Side-chain replacements in an antibody Fv modelled against an Actinomycetota glyoxalase

The target is a glyoxalase from Actinomycetota, possibly a single domain of it.

Target sequence: MPSTTSSITEIGRVIIPVADQDRALAFYTEKLGLDVIADIPFGEGDRWIEVAPPGARTAVAFGPVLDGRVGVPTGVSFKTPDADALHDELAARGVDVDDVIAPPGAPRMFFFRDADSNTLHAAQEV

Starting Fv, with the heavy chain (HC) and light chain (LC) each numbered sequentially: VH: QVQLTESGPGLVAPSQSLSITCTVSGFSLTSYSVHWVRQPPGKGLEWLVVIKKDGLAFYNSALKSRLSISKDNSKSQVFLKMNSLQTDDTAMYYCARDRYFEYWGQGTTLTVSS VL: DIELTQSPATLSVTPGDSVSLSCRASQSVLYNLHWYQQKSHESPRLLIKYPFQRMSGIPSRFSGSGSGTDFTLSINSVETEDFGMYFCQQSPSSDYTFGGGTKLEIK

The two are predicted to dock like this:
Amino acid sequence: MPSTTSSITEIGRVIIPVADQDRALAFYTEKLGLDVIADIPFGEGDRWIEVAPPGARTAVAFGPVLDGRVGVPTGVSFKTPDADALHDELAARGVDVDDVIAPPGAPRMFFFRDADSNTLHAAQEV
Amino acid sequence: QVQLTESGPGLVAPSQSLSITCTVSGFSLTSYSVHWVRQPPGKGLEWLVVIKKDGLAFYNSALKSRLSISKDNSKSQVFLKMNSLQTDDTAMYYCARDRYFEYWGQGTTLTVSS
Amino acid sequence: DIELTQSPATLSVTPGDSVSLSCRASQSVLYNLHWYQQKSHESPRLLIKYPFQRMSGIPSRFSGSGSGTDFTLSINSVETEDFGMYFCQQSPSSDYTFGGGTKLEIK
Repeated sequence: MPSTTSSITEIGRVIIPVADQDRALAFYTEKLGLDVIADIPFGEGDRWIEVAPPGARTAVAFGPVLDGRVGVPTGVSFKTPDADALHDELAARGVDVDDVIAPPGAPRMFFFRDADSNTLHAAQEV
Repeated sequence: QVQLTESGPGLVAPSQSLSITCTVSGFSLTSYSVHWVRQPPGKGLEWLVVIKKDGLAFYNSALKSRLSISKDNSKSQVFLKMNSLQTDDTAMYYCARDRYFEYWGQGTTLTVSS
Repeated sequence: DIELTQSPATLSVTPGDSVSLSCRASQSVLYNLHWYQQKSHESPRLLIKYPFQRMSGIPSRFSGSGSGTDFTLSINSVETEDFGMYFCQQSPSSDYTFGGGTKLEIK
């Protein structure tokens, strides 16, 4: 079978559930140091907000405030050159961080929570 | 030196409310989350609720309408309230520290009986 | 909710046997799976934080493995103090859930 070519060029954004878009924006910009890529009107008084690391092409997005669940495992994994340094920086900023772990055969990593208690991940670049 | 100690009424009639207290020592409630977990006699563990270090609370979704949690950081106390008790709420009630439940109290028994 | 299924429900062994206890999650928890021991009339005790991190004071005969959805707690050469209940628990969802438990008992 010939391989399928793809018109998909990149993963543009990952949507994270939030209860309060301003609180979420403050966390991702002030605690994580991400840049605001977009903050635009979206429906009846709601916003579409995207944040990303400087120079990154993939963003995290928060859509309208939903009557849905927060405190979810997002599956979002951030890369960092130094997982221990990032861990200590986030802890000092009051972020709810777990210990750094070193699973066999995997890079150093840790899990942490955003302002809505969604679980995020950071892993050391190989 | 880390200790959690539960205290509660022991016996409560159906339809009444439970109020139980977790008193902690050896750590600050501003630095660690505290959870409530229960265990019916001869059965497994059921997580009820967490109060986070910043005061936010997350509840077992099946029980959320009947539970409330609060704390007093200065008194090192966490308070659990459960309304509309039924006989199947009979269990050992534990408080525990952190999402890994590294430290547990000895538990307090609640019996819901006429 | 993330549902955790433990098997077997009961495991009857002779001291000196080696055993494996299974925990399966209904969706991936990556490494956020923890193991507890509960002896009769005692509070649960954290054995292993994440699948592989033994807590201080836990004997080396206990080990854990797995990631994602399938996890194993292994006890090499079971000792008499090891009999009791074993639970797994997930932490990436704020609706923290436990498995139903495995009873390790003397044959």

All structures and binding effects here are computed estimates that experiments would have to confirm.

In the first step, engagement of the target by the LC N32V variant is predicted to wane sharply. In the parent, LC Asn32 rests against Phe111 of the target, whereas the variant yields no reliable bound model. Valine branches right beside the backbone, and that shape may fit poorly here, although there are no new contacts to test the idea. The starting design remains the parent.

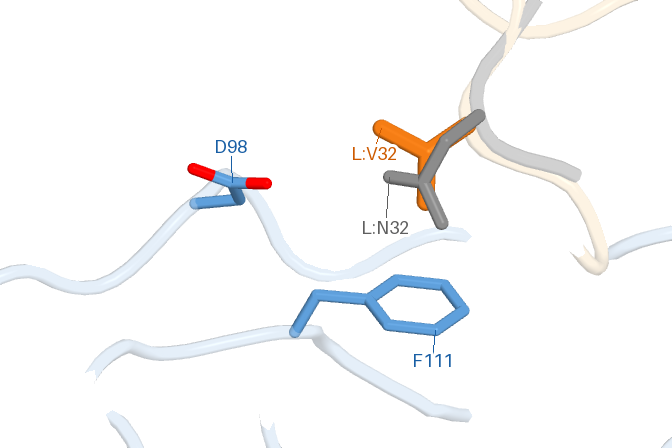
LC N32V near target Asp98 and Phe111, with the old side chain gray, the new one orange and target residues blue. The close-ups each come from a single predicted structure, whose polar contacts are dashed; the description keeps to bonds found in a majority of the models.

With HC F58Y, LC Y31V and LC S94T together, the binder is predicted to grip the target far worse. In the parent, HC Phe58 lies against target Ser117, LC Tyr31 covers target Pro103 and Met109, and LC Ser94 sits on target Gly71, joined to it by a main-chain hydrogen bond. The variant cannot be placed on the target with confidence. Losing the broad tyrosine ring is a plausible cause, but this step does not separate the replacements, and none is kept.

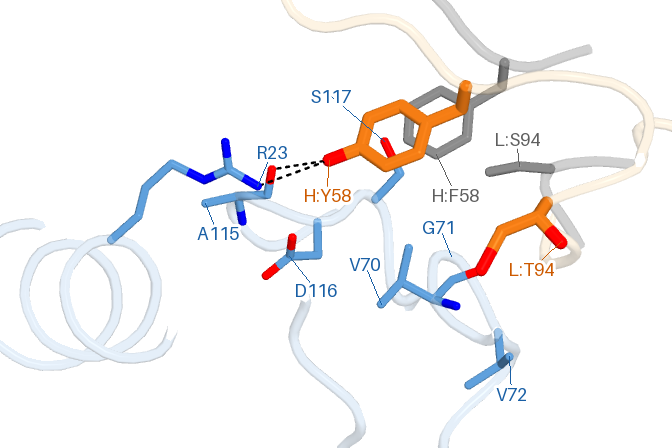
HC F58Y and LC S94T with target Val70, Gly71, Val72, Asp116 and Ser117.

Combining HC K52I, HC R99G and LC S94D makes predicted binding much weaker, again leaving no dependable model of the complex. HC Lys52 had formed a salt bridge to target Asp96 and a hydrogen bond to target Ser117, while HC Arg99 had paired with target Asp96 and Asp98. The set removes positive charges facing this acidic loop and adds a negative one at LC 94, next to target Gly71. Poorer charge matching is a likely explanation, though the individual shares are unknown. The parent is unchanged.

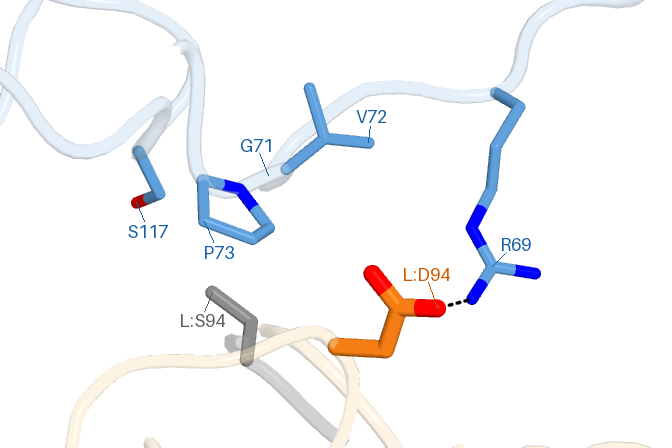
LC S94D with target Arg69, Gly71, Val72, Pro73 and Ser117.

Introducing LC P51G is expected to raise binding to the target. Neither proline nor glycine at this CDR-L2 position makes a lasting contact, but the neighbouring LC Tyr50 now leans against target Asp98, to which it was already hydrogen bonded. The effect is probably indirect: proline restricts the backbone, and glycine may free the loop to seat its aromatic residues better. This variant becomes the parent.

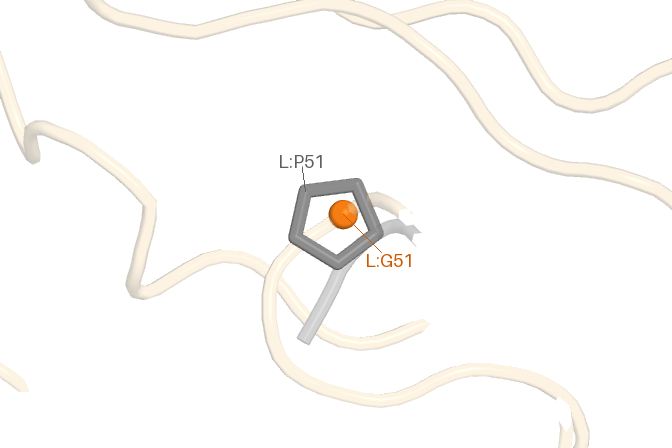
LC P51G, with no target residue near enough to be drawn.

The form carrying LC N32D, LC S93N and LC S94T is predicted to grip the target less tightly. LC Asp32 still touches target Phe111 but brings a negative charge close to target Asp98, and HC Arg99 loses its salt bridge to target Asp96. In CDR-L3, LC Asn93 gains a hydrogen bond to target Arg69 and contact with target Pro73, while LC Thr94 preserves the serine's contacts with target Gly71. Repulsion at the acidic loop may outweigh the gains, but no replacement is isolated. The set is dropped.

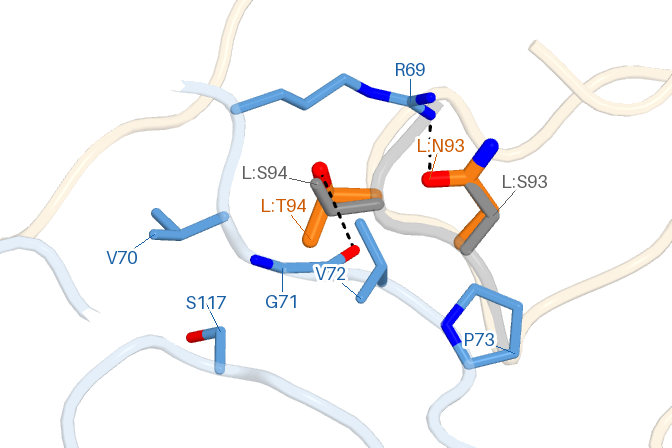
LC S94T and LC S93N with target Arg69, Val70, Gly71, Val72, Pro73 and Ser117.

Engagement of the target by the LC Y31I variant falls steeply in the prediction, and no credible bound arrangement emerges. The parent's tyrosine in CDR-L1 spans target Pro103 and Met109. Isoleucine is hydrophobic but shorter and lacks a flat face, so this surface appears to need the reach and shape of a ring. That reading also fits the earlier set containing LC Y31V. The tyrosine is retained.

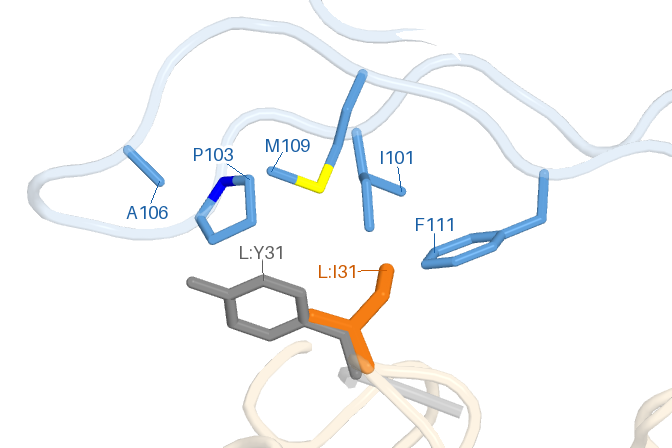
LC Y31I overlaid on the parent's pose, with target Ile101, Pro103, Ala106, Met109 and Phe111.

With LC P92A, the binder grips the target far better in the model. Alanine gives up the proline's packing against target Pro73 and Thr119 but keeps the main-chain hydrogen bond to Thr119. New hydrogen bonds appear on either side: the backbone of LC Ser91 reaches target Arg113, LC Ser93 reaches the backbone of target Gly71, and LC Ser94 reaches that of target Ser117. A small, less constrained residue seems to let CDR-L3 settle against the target as a whole. The replacement is carried forward alongside LC P51G.

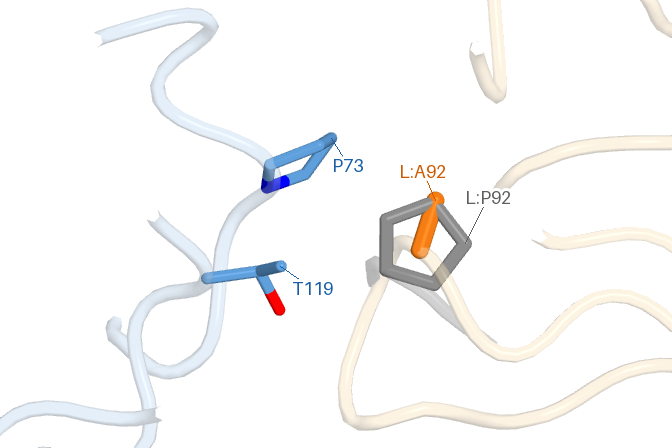
LC P92A with target Pro73 and Thr119.

The combination of HC R99N, LC N32L and LC S94A makes computed binding weaker. In CDR-H3, HC Asn99 offers a neutral hydrogen bond to target Asp96 where arginine had formed salt bridges to Asp96 and Asp98. LC Leu32 maintains contact with target Phe111. LC Ala94 stays on target Gly71 but cannot hydrogen bond to the backbone of target Ser117, and HC Lys52 also loses its bond to that serine. The missing charge and the missing hydroxyl are both plausible causes, and the parent stands.

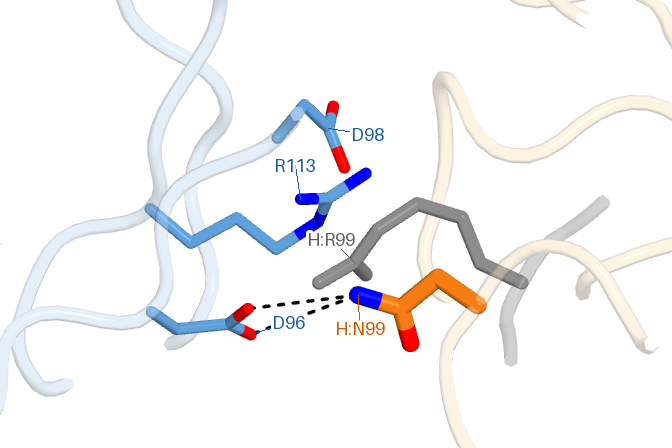
HC R99N with target Asp96, Asp98 and Arg113.

Introducing LC Y50D is expected to lower binding to the target greatly. The tyrosine hydrogen bonds to target Asp98 and lies against both Asp98 and Ile101, whereas aspartate retains only the Ile101 contact. Farther away, HC Phe58 shifts from target Val70 and Gly71 toward Asp116. The replacement removes a ring and a hydrogen-bond donor while adding an acid beside an acidic loop, all of which probably contribute. It is not adopted.

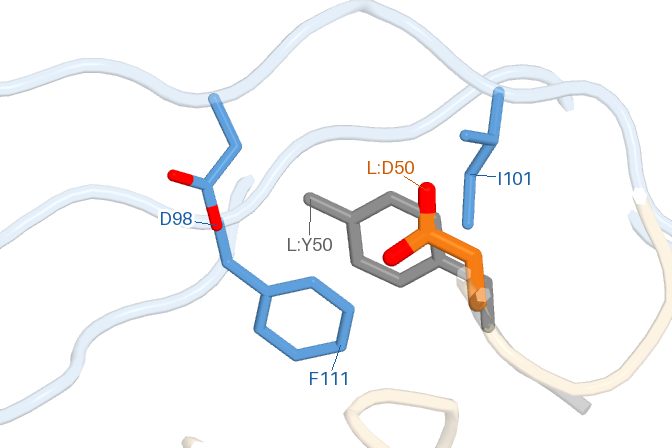
LC Y50D with target Asp98, Ile101 and Phe111.

The LC S94A form of the binder is modelled to grip the target less tightly. The main-chain hydrogen bond to target Gly71 survives, but the packing on that glycine and the hydrogen bond to the backbone of target Ser117 disappear. Tested alone, the serine hydroxyl thus appears useful, and its removal may account for part of the decline in the earlier set containing this replacement. LC Ser94 stays.

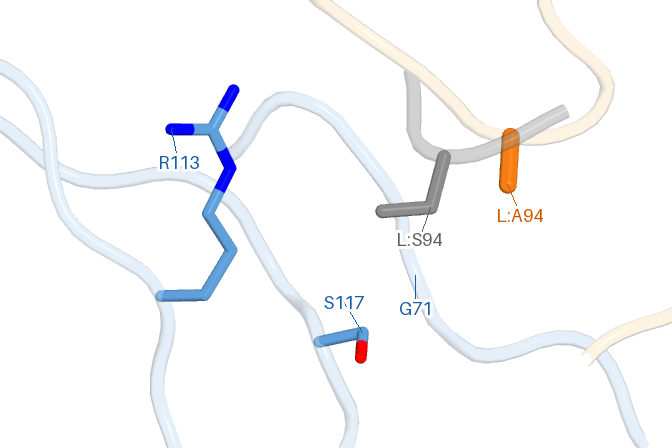
LC S94A with target Gly71, Arg113 and Ser117.

Engagement of the target by the LC A92F variant is computed to diminish. Phenylalanine keeps the main-chain bond to target Thr119 and adds packing against target Pro73, Phe111 and Thr119, while LC Asp1 and LC Asp95 gain salt bridges to target Arg69. However, LC Ser93 loses its hydrogen bond to target Gly71. As with proline, extra contact at LC 92 brings no advantage over alanine, suggesting that bulk here disturbs the seating of the loop. The parent keeps alanine.

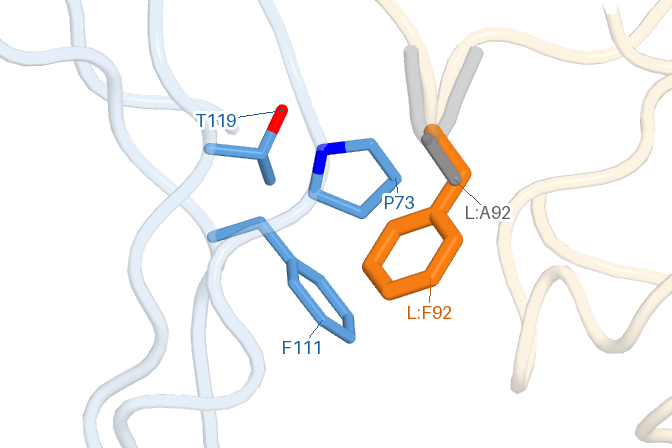
LC A92F with target Pro73, Phe111 and Thr119.

With LC L30Q, the predicted grip on the target is about the same. Glutamine lies against target Phe111 as leucine does, presumably through its methylene groups, so this position does not seem to require a fully nonpolar residue. LC Tyr31 gains contact with Phe111, while HC Phe58 leaves target Val70 and Gly71 and LC Ser94 loses its bond to target Ser117. That bond is therefore unlikely to be the whole explanation for the value of the serine. The parent is unchanged.

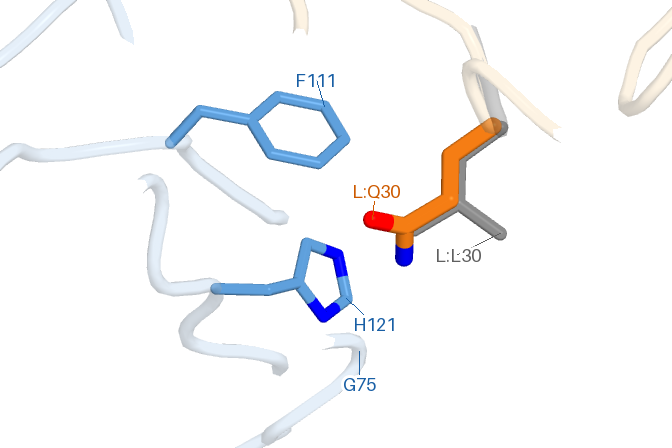
LC L30Q with target Gly75, Phe111 and His121.

LC Y31D makes predicted binding far weaker, and the variant finds no trustworthy position on the target. A short, charged side chain is a poor substitute for a ring lying across target Pro103 and Met109. Since isoleucine has a similar outcome, the loss of the ring is a more economical explanation than the added charge. LC Tyr31 again remains.

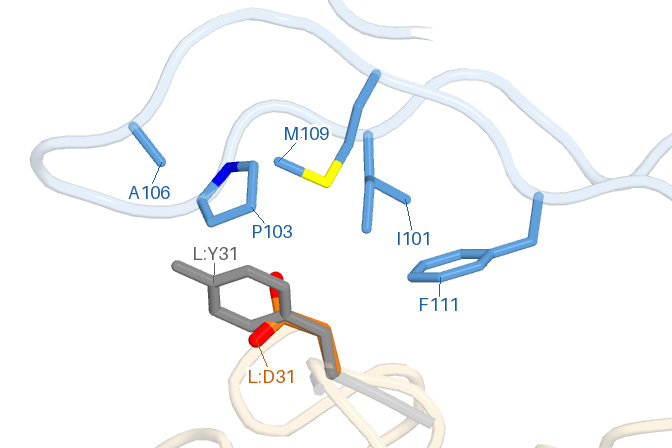
LC Y31D overlaid on the parent's pose, with target Ile101, Pro103, Ala106, Met109 and Phe111.

Introducing HC F58I is expected to leave binding to the target essentially intact. The phenylalanine in CDR-H2 contacts target Val70, Gly71 and Ser117, while isoleucine only grazes Ser117. LC Ser93 and LC Ser94 lose hydrogen bonds to the target backbone, and LC Tyr31 and LC Ala92 gain packing on target Phe111 and Pro73, respectively. These shifts may offset one another, and the ring at HC 58 appears dispensable. With no gain, the replacement is set aside.

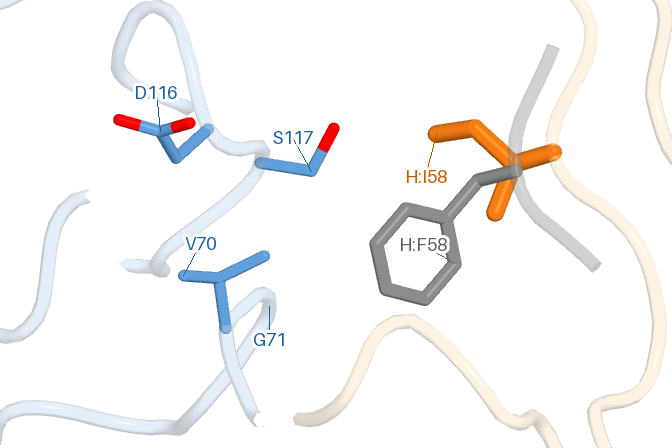
HC F58I with target Val70, Gly71, Asp116 and Ser117.

The LC F52V form of the binder is predicted to grip the target much less tightly. This CDR-L2 phenylalanine lies along target Ile101, Ala102, Pro103 and Pro104, of which valine reaches only Pro103. The nonpolar, proline-rich loop evidently favors broad coverage, as proline rings commonly stack well against aromatic faces. Unlike the ring at HC 58, this one seems central to the interface, and it is kept.

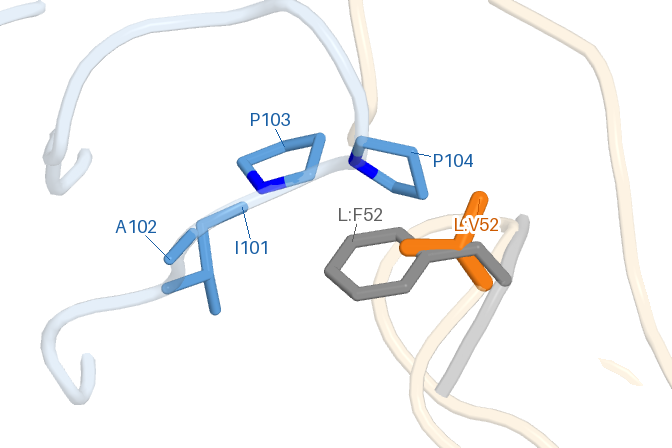
LC F52V with target Ile101, Ala102, Pro103 and Pro104.

Engagement of the target by the variant combining LC L30Q, LC N32L and LC D95I is predicted to intensify. LC Gln30 and LC Leu32 both rest on target Phe111, as their predecessors did, and LC Ile95 makes only marginal contact, near target Arg69. HC Lys53 gains a hydrogen bond to the backbone of target Gly94 and HC Leu56 meets target Asp116, although HC Lys52 moves near the like-charged target Arg113. The contacts do not clearly explain the gain. LC L30Q was neutral alone and LC N32L previously appeared in a weaker set, so no single replacement can be credited. The tolerance of leucine does suggest that valine's problem at LC 32 was shape rather than hydrophobicity. All three replacements enter the parent.

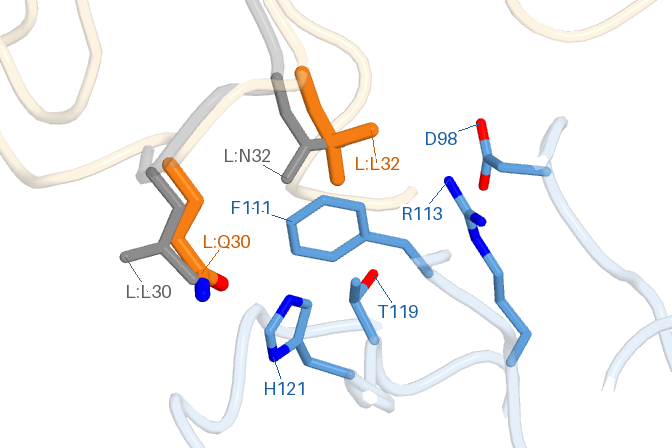
LC N32L and LC L30Q with target Asp98, Phe111, Arg113, Thr119 and His121.

With LC Q30I, LC K49W and LC S93F, the binder is computed to grip the target far worse. LC Ile30 still contacts target Phe111. At framework position LC 49, tryptophan trades the lysine's salt bridge to target Asp99 for packing on Asp99 and Ile101, and both HC Tyr100 and LC Tyr50 lose contacts with that aspartate. LC Phe93 lies on target Val72 and Pro73 but forfeits the serine's hydrogen bond to target Gly71. Exchanging polar partners for bulky rings probably costs more than it returns, though the effects are not separated. The set is discarded.

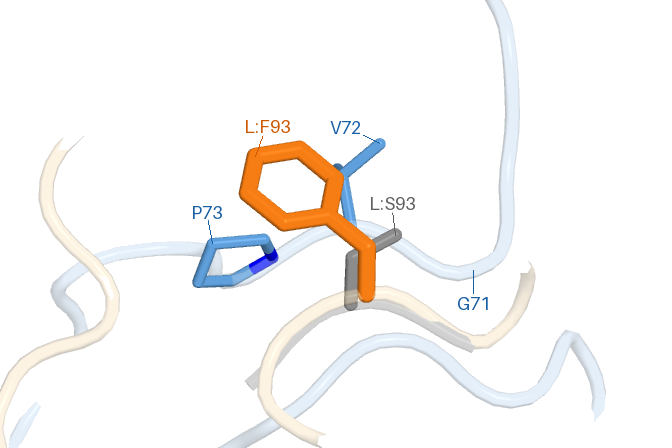
LC S93F with target Gly71, Val72 and Pro73.

The best design overall is the standing parent, which carries LC L30Q, N32L, P51G, P92A and D95I with an unchanged HC. Its modelled interface is confident, and its predicted binding is far stronger than that of the starting Fv.

Final sequence: VH: QVQLTESGPGLVAPSQSLSITCTVSGFSLTSYSVHWVRQPPGKGLEWLVVIKKDGLAFYNSALKSRLSISKDNSKSQVFLKMNSLQTDDTAMYYCARDRYFEYWGQGTTLTVSS VL: DIELTQSPATLSVTPGDSVSLSCRASQSVQYLLHWYQQKSHESPRLLIKYGFQRMSGIPSRFSGSGSGTDFTLSINSVETEDFGMYFCQQSASSIYTFGGGTKLEIK

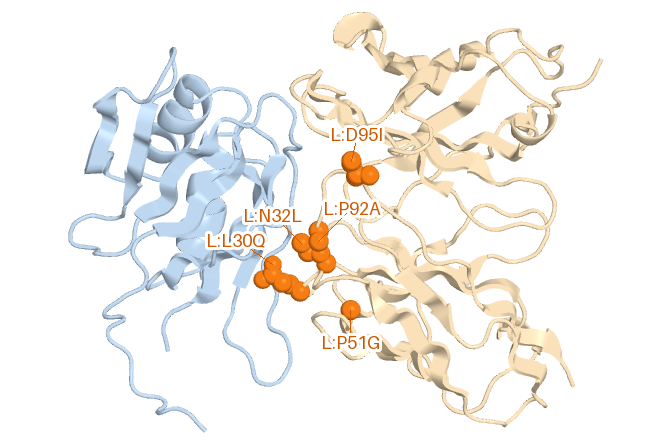
The final complex, with the target pale blue, the binder pale orange and side chains that differ from the start as orange spheres.

Against this target, the predictions favor aromatic rings at LC 31 and LC 52 to cover the nonpolar surface formed by target Ile101 to Pro104, Met109 and Phe111. They favor tyrosine at LC 50, which combines packing on target Ile101 with hydrogen bonding to Asp98. The acidic stretch of target Asp96, Asp98 and Asp99 appears to call for the positive charges of HC Lys52, HC Arg99 and LC Lys49, although these were replaced only in combinations. Along target Gly71, Ser117 and Thr119, small CDR-L3 residues fare best, with alanine at LC 92 and serine at LC 94 and probably LC 93. Glycine is preferred to proline at LC 51, leucine is accommodated at LC 32 beside target Phe111, and LC 30 and HC 58 allow some variation. The predictions argue against shrinking the key LC rings, placing acids near target Asp98, using valine at LC 32, and putting proline or a bulky ring at LC 92.